Substitutions in a nanobody against Rhodovibrio acyl carrier protein

The target is an acyl carrier protein from Rhodovibrio, one of a family of small proteins that hold growing acyl chains during biosynthesis. The site spans helices and loops, with acidic side chains such as aspartate and glutamate surrounding nonpolar ones such as leucine, valine and phenylalanine.

Target sequence: MTTFEQVREVLASTLQLGDSVKTFTPETGLLDEIPEFDSMAVVNVVAGLEEHFDIVIDDEELTAEHFATLGSLTVFVDDKLTANAA

Starting nanobody (VHH): DVQLVESGGGLVHPGGSLRLSCAASGRTRSVFSMGWFRQAPGKDREFVAAINWLRGPTYYADSVQGRFTISRDNDKNSVYLQMNSLKPEDTAVYYCAANKTAIPRRRPENVDYWGRGTQVTVSS

A model of the two together, with the target as the first chain:
């Protein structure tokens, strides 16, 4: 599975979105678009990403722009995975 | 984009208390930390207190530690500053500040959003 598909699955399980995530694209807005994605959801999604990808995400790394769209969140995760592989 | 509106300022005697409120509107889900700065006449704007909105840690300037308490109400997108044991040196315009980063910014030039300020005067 691609990083995008894996991030989408983490969102579905963490926010209990079910099959509605199948319509998500990189342009799909998160923080300001999906009612389930509030500030507390950020914490839960970060924990889900850490567990799924076996990575550590510190609060110092987090900005709201990372969670603006599914695409921006996917890039953030890709950057973490690339940095860990180097 | 994000608007911040302060209230609760006023005139109080030394040793008194005030409670400041700041309500956020607009793209409030992008706000990962909120806090307060103050500016006394002829001085630079200085950090007072802040809260990480994600996990909740609070931060205080040394000059207010133990006297001021910051808290939040997620349902109202608001932060509060309970100011106890007020001193004349606490006299300032108090500004609400908000950031897109979870770790609050302590320097004014790094703050993403400002309120218009509310006057607090501590005088005999």
């Amino acid at each position: 599975m691609t990083t995008f598909e894996q991030v989408r699955e983490v969102l579905a399980s963490t926010l209990q979105l079910g099959d509605s995530v199948k319509t998500f694209t990189p342009e799909t807005g998160l923080l300001d678009e999906i009612p389930e994605f509030d500030s507390m959801a950020v914490v839960n999604v970060v924990a889900g990403l850490e567990e799924h990808f076996d990575i550590v995400i510190d609060d110092e790394e987090l900005t709201a722009e990372h969670f603006a769209t599914l695409g921006s969140l996917t890039v953030f995760v890709d950057d973490k995975l690339t940095a860990n592989a180097a | 984009d994000v608007q911040l509106v302060e209230s609760g300022g006023g005139l109080v005697h030394p040793g008194g208390s005030l409670r400041l409120s700041c309500a956020a509107s607009g793209r409030t889900r992008s706000v990962f930390s909120m806090g307060w700065f103050r500016q006394a006449p002829g001085k630079d704007r200085e950090f007072v207190a802040a809260i990480n909105w994600l996990r909740g840690p609070t931060y205080y300037a040394d000059s207010v530690q133990g006297r001021f308490t910051i808290s939040r109400d997620n349902d109202k997108n608001s932060v509060y500053l309970q100011m106890n044991s007020l001193k004349p040196e606490d006299t300032a315009v108090y500004y609400c500040a908000a950031n897109k980063t979870a770790i609050p910014r302590r320097r004014p030039e790094n703050v993403d959003y400002w309120g218009r300020g509310t006057q607090v005067t501590v005088s005999s």

All structures here are computed, and every effect comes from a model's assessment of the interface rather than a measurement. Numbering runs sequentially along each chain, with no antibody scheme. Substitutions are always in the binder, and each mutant is built on and compared with the current lead, initially the starting nanobody.

The first mutant is Asn52Lys/Leu54His/Lys100Tyr. In CDR2, Asn52 hydrogen bonds to target Asp59 and Leu54 rests on target Ser39 and Val42, while CDR3's Lys100 contacts target Ala64 and forms a salt bridge with Glu65. Carrying these substitutions, the binder is predicted to attach far less firmly. The model cannot place it reliably, so no new contacts can be read and no single change blamed.

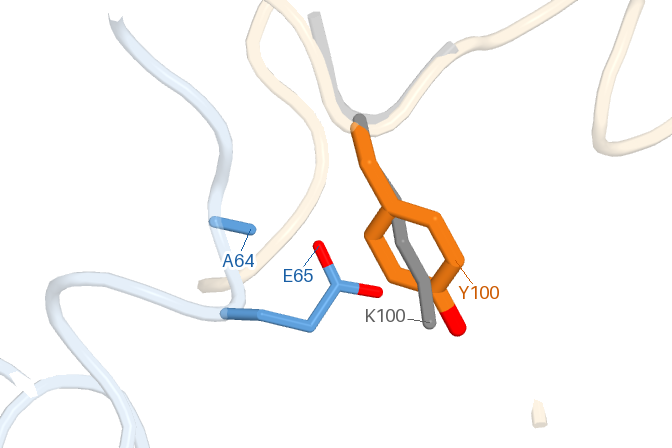
Lys100Tyr overlaid on the earlier pose near target Ala64 and Glu65, with the old side chain gray, the new one orange and target residues blue. In every panel, a dashed line is a polar contact in that particular model; the text goes by what most predictions agree on, which may be fewer bonds.

Phe32Leu changes a CDR1 ring that sits among target Leu31, Val42, Thr63, Ala64 and Phe67. Against the current lead, it likely loses on binding by a wide margin. No dependable complex emerges. Leucine is still hydrophobic, but probably too small to fill this patch.

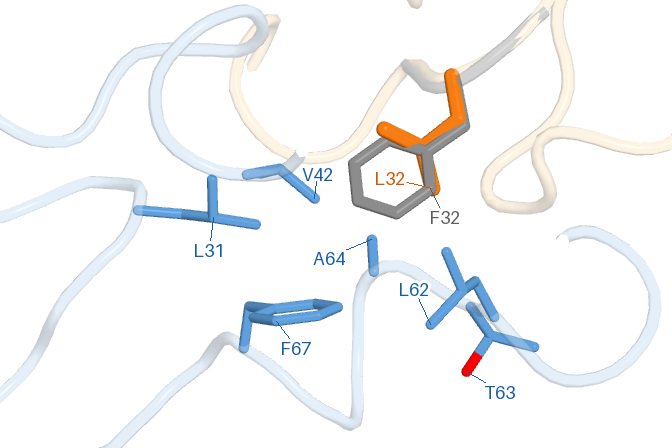
Phe32Leu overlaid on the earlier pose among target Leu31, Val42, Leu62, Thr63, Ala64 and Phe67.

Next is Arg27Ser/Arg55Lys/Ala102Leu. Arg27 in CDR1 touches target Asp32, Arg55 in CDR2 forms a salt bridge with target Asp59, and Ala102 in CDR3 lies against that same aspartate. The combination sharply reduces predicted affinity. Its placement is uncertain, and the three effects cannot be separated.

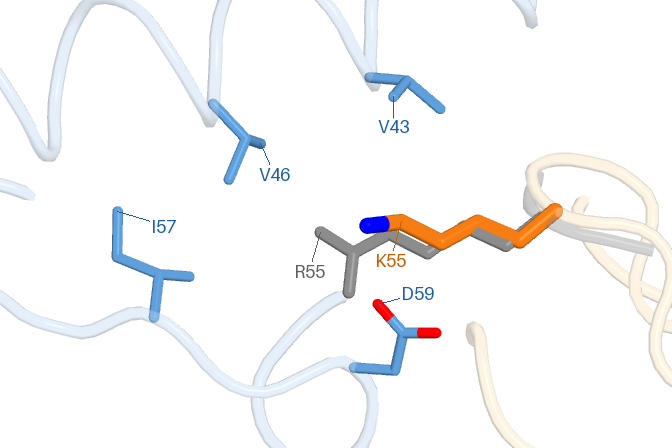
Arg55Lys overlaid on the earlier pose near target Val43, Val46, Ile57 and Asp59.

Arg55Asn changes only the arginine paired with target Asp59. For this variant, binding probably deteriorates badly. The model finds no convincing arrangement, plausibly because the charge pair is gone with nothing to compensate.

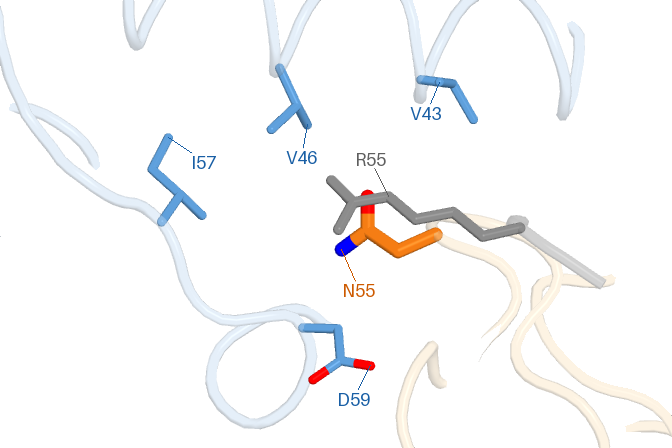
Arg55Asn near target Val43, Val46, Ile57 and Asp59.

Phe32Asp returns to the ring lying on target Val42, Phe67 and their neighbors. With it, the binder is expected to attach much less firmly. The pose is unresolved, but burying a carboxylate in a nonpolar patch on an acidic protein should be costly.

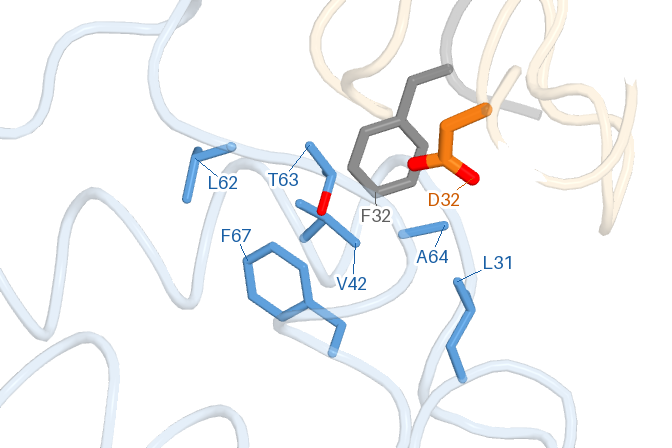
Phe32Asp among target Leu31, Val42, Leu62, Thr63, Ala64 and Phe67.

Arg29Phe/Asn52His/Leu54Gln alters the CDR2 contacts with target Asp59, Ser39 and Val42, along with CDR1's Arg29, which hydrogen bonds to the backbone of target Ile34 and Phe37. This mutant likely loses heavily to the current lead, and it has no trustworthy pose. Phenylalanine cannot donate arginine's hydrogen bonds, though the other substitutions may matter as much.

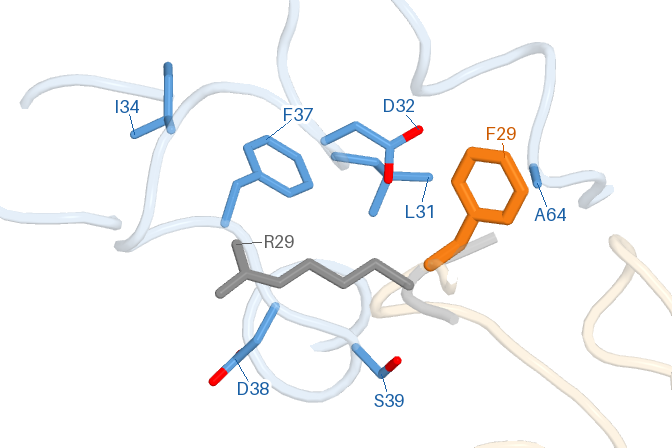
Arg29Phe overlaid on the earlier pose near target Leu31, Asp32, Ile34, Phe37, Asp38, Ser39 and Ala64.

Ile103Arg replaces a CDR3 side chain lying against target Asp59 and Glu60. The substitution greatly enhances predicted affinity, and this mutant becomes the current lead. Arg103 forms a salt bridge with Glu60, presumably suiting the acidic surface better than a hydrocarbon does. Nearby contacts shift too: binder Phe32 reaches target Leu62, binder Tyr59 hydrogen bonds to Glu60, and binder Thr101 meets target Thr63. Binder Asn52 and Ala102 lose their hydrogen bond and packing, respectively, with target Asp59.

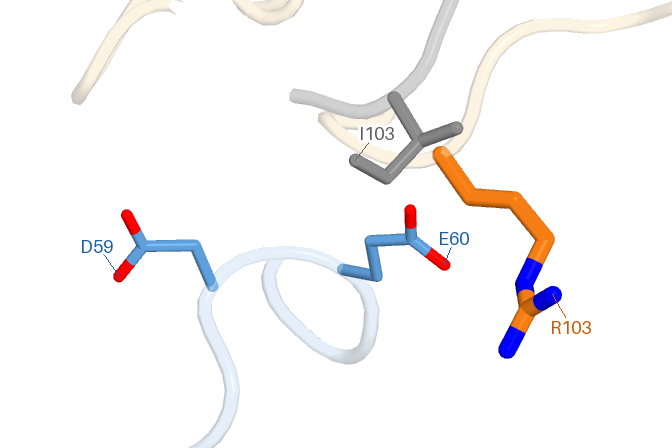
Ile103Arg beside target Asp59 and Glu60.

Ser30Trp changes a CDR1 residue that only grazes target Leu31, Asp32 and Ala64. For this variant, binding probably improves greatly, and it takes over as the current lead. Trp30 lies across those residues, extends to target Glu65 and Ala68, and hydrogen bonds to Asp32. Binder Lys100 also settles against Glu65, while binder Phe32 loses contact with Leu31. The indole seems to cover surface that serine leaves open while offering a donor to the acidic rim.

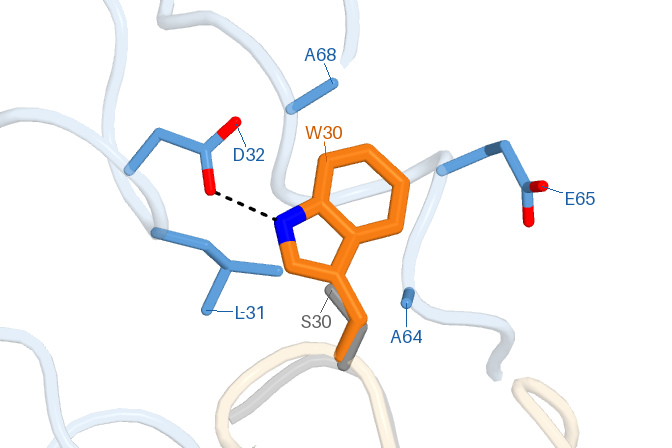
Ser30Trp with target Leu31, Asp32, Ala64, Glu65 and Ala68.

Arg55Glu reverses the charge of a residue that now forms salt bridges with target Glu50 and Asp59. Carrying it, the binder is predicted to attach far less firmly. No reliable pose results, and repulsion from those carboxylates is the likely reason.

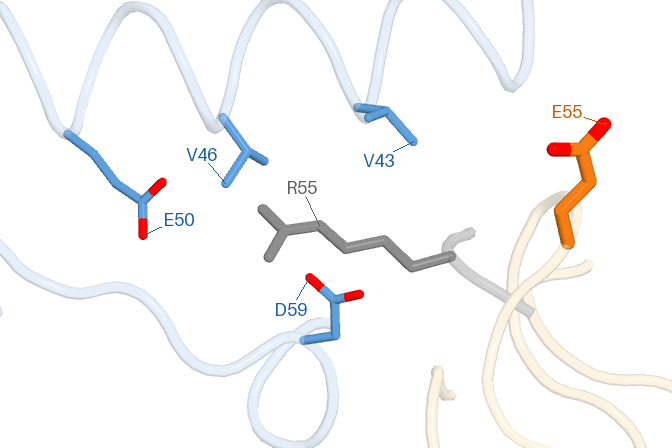
Arg55Glu overlaid on the earlier pose near target Val43, Val46, Glu50 and Asp59.

Trp30Lys replaces the indole stretching from target Leu31 and Asp32 to Ala68. Against the current lead, it likely loses by a large margin. Lys30 merely brushes Leu31 and Ala64, although binder Phe32 regains Leu31. Even with acids nearby, positive charge apparently cannot stand in for a broad ring here.

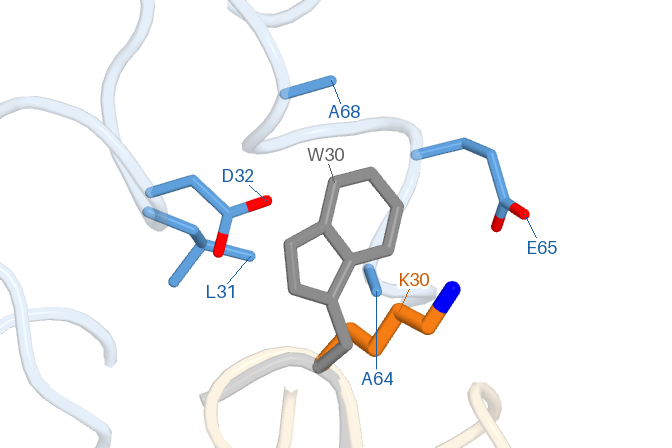
Trp30Lys with target Leu31, Asp32, Ala64, Glu65 and Ala68.

Phe32Arg/Arg55Ile/Ala102Pro changes the ring on the nonpolar patch, the arginine paired with target Glu50 and Asp59, and an alanine whose backbone now hydrogen bonds to that of target Leu62. Together they severely reduce predicted affinity, leaving the complex ill defined. Burying a charge, removing salt bridges and losing a backbone NH to proline could each contribute.

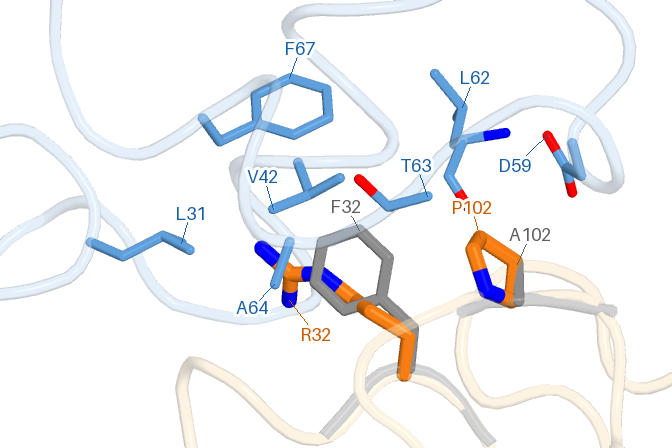
Phe32Arg and Ala102Pro overlaid on the earlier pose near target Leu31, Val42, Asp59, Leu62, Thr63, Ala64 and Phe67.

Arg27His/Arg29Trp/Phe32Tyr lies wholly in CDR1. Arg27 now forms a salt bridge with target Asp32, Arg29 hydrogen bonds to the backbone of target Leu31, Ile34, Pro35 and Phe37, and Phe32 occupies the nonpolar patch. Binding probably deteriorates sharply, and the model cannot settle on a placement. With both arginines gone too, this says little about tyrosine itself.

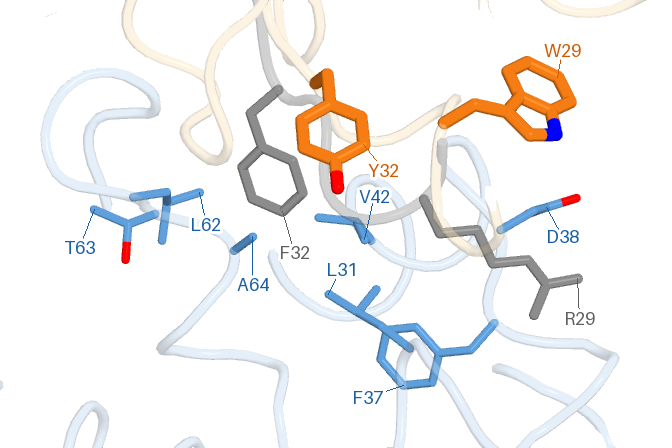
Arg29Trp and Phe32Tyr overlaid on the earlier pose near target Leu31, Phe37, Asp38, Val42, Leu62, Thr63 and Ala64.

Phe32Leu appears again, now alongside Trp30 and Arg103, where the ring touches target Val42, Leu62, Thr63, Ala64 and Phe67. This binder is expected to attach less firmly than the current lead. Leu32 keeps only Thr63 and Ala64, while binder Leu54 picks up target Val43. The lost hydrophobic contacts support the idea that leucine underfills the patch.

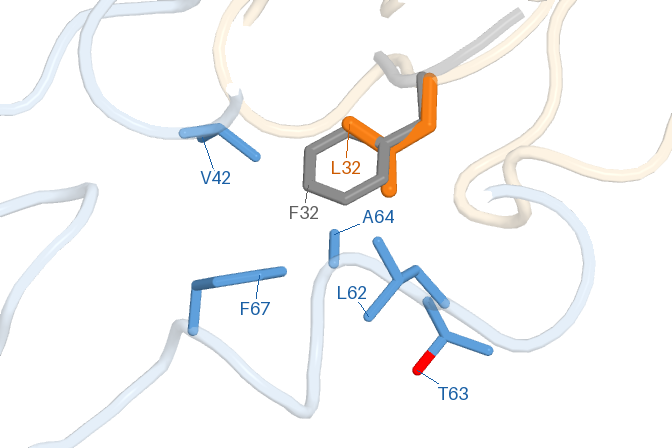
Phe32Leu among target Val42, Leu62, Thr63, Ala64 and Phe67.

Arg29Leu singles out the arginine bonded to the target's loop backbone between Leu31 and Phe37. It likely loses on binding to the current lead. Leu29 touches only target Ser39, and binder Trp30 no longer packs against target Asp32. Arginine's reach and hydrogen bond donors probably anchor this part of CDR1.

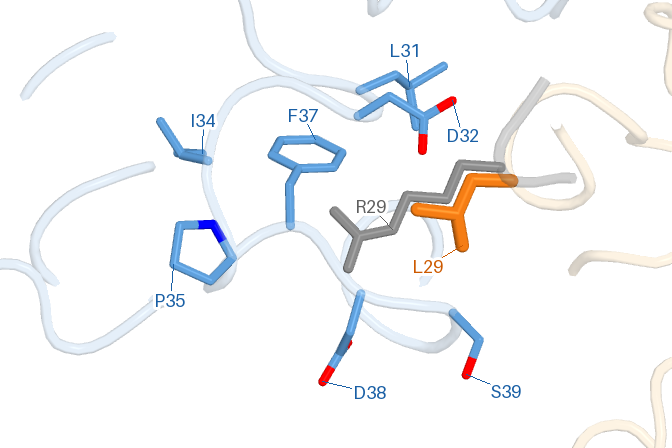
Arg29Leu near target Leu31, Asp32, Ile34, Pro35, Phe37, Asp38 and Ser39.

Asn52Lys changes a residue that now sits just within reach of target Asp59. The substitution strongly reduces predicted affinity. Lys52 does form a salt bridge with target Glu60, so the contacts do not explain the result. One possibility is crowding with binder Arg103, which already pairs with that glutamate.

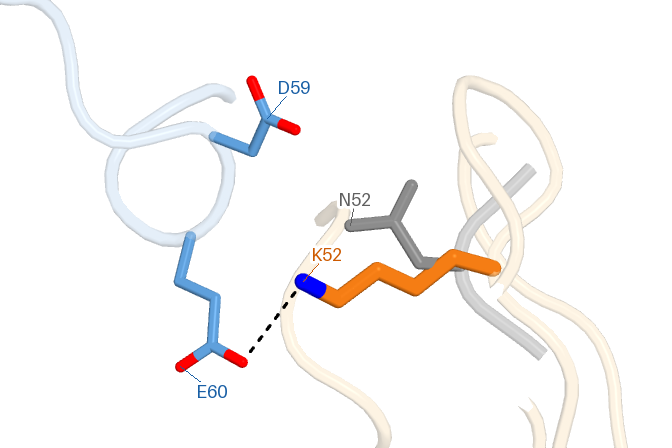
Asn52Lys beside target Asp59 and Glu60.

In Arg55Thr/Tyr59Arg/Thr101Ser, the old residues are Arg55, paired with target Glu50 and Asp59, CDR2's Tyr59, hydrogen bonded to target Glu60, and CDR3's Thr101, resting on target Thr63. For this variant, binding probably improves, and it becomes the current lead. Thr55 contacts and hydrogen bonds to target Asp59, binder Arg59 forms a salt bridge with Glu60, and Ser101 touches the target only lightly. Binder Asn52 also recovers its hydrogen bond to Asp59. The new charge pair may offset those lost at position 55, but no substitution can be credited alone.

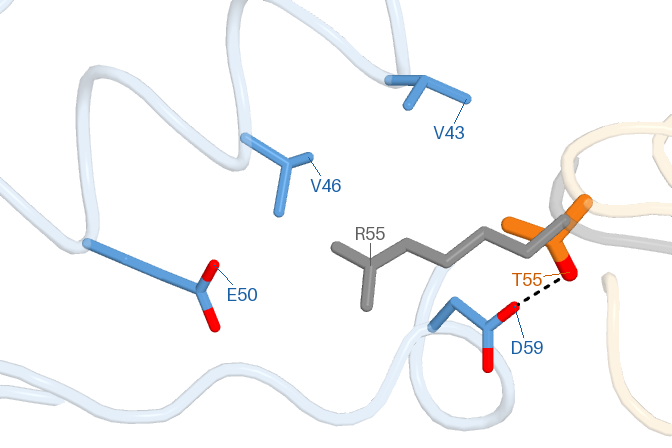
Arg55Thr near target Val43, Val46, Glu50 and Asp59.

That mutant is the best overall, carrying Ser30Trp/Arg55Thr/Tyr59Arg/Thr101Ser/Ile103Arg. Its interface is modelled with confidence, and it is predicted to bind far better than the starting nanobody.

Final sequence: DVQLVESGGGLVHPGGSLRLSCAASGRTRWVFSMGWFRQAPGKDREFVAAINWLTGPTRYADSVQGRFTISRDNDKNSVYLQMNSLKPEDTAVYYCAANKSARPRRRPENVDYWGRGTQVTVSS

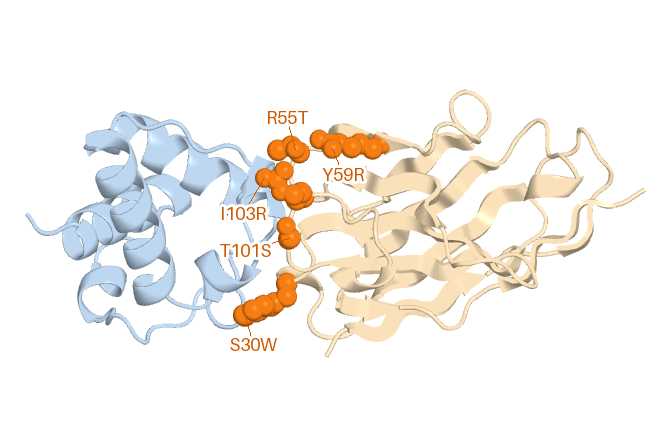
The final complex, with the target pale blue, the binder pale orange and side chains that differ from the start as orange spheres.

For this target, the predictions favor an aromatic center with hydrogen bond donors and positive charges around it. In the binder's CDR1, that means Phe32 on the patch around target Val42, Leu62 and Phe67, Trp30 spanning target Leu31 to Ala68, and Arg29 reaching the loop backbone. In CDR3, they favor Arg103 against target Glu60, which binder Arg59 also engages in the best design. Target Asp59 takes hydrogen bonds from binder Asn52 and Thr55, though threonine appears only together with Arg59 and Ser101.

Binder Arg27 and Lys100 pair with target Asp32 and Glu65, Leu54 covers target Val42, and Ala102 bonds to the backbone of target Leu62. None of these is changed alone, so their individual importance is less certain.

The predictions argue against a smaller or acidic residue at binder position 32, leucine at 29, and glutamate or a lone asparagine substitution at 55. They also discourage adding positive charge indiscriminately: lysine at 30 or 52 fares much worse, even where it makes a salt bridge.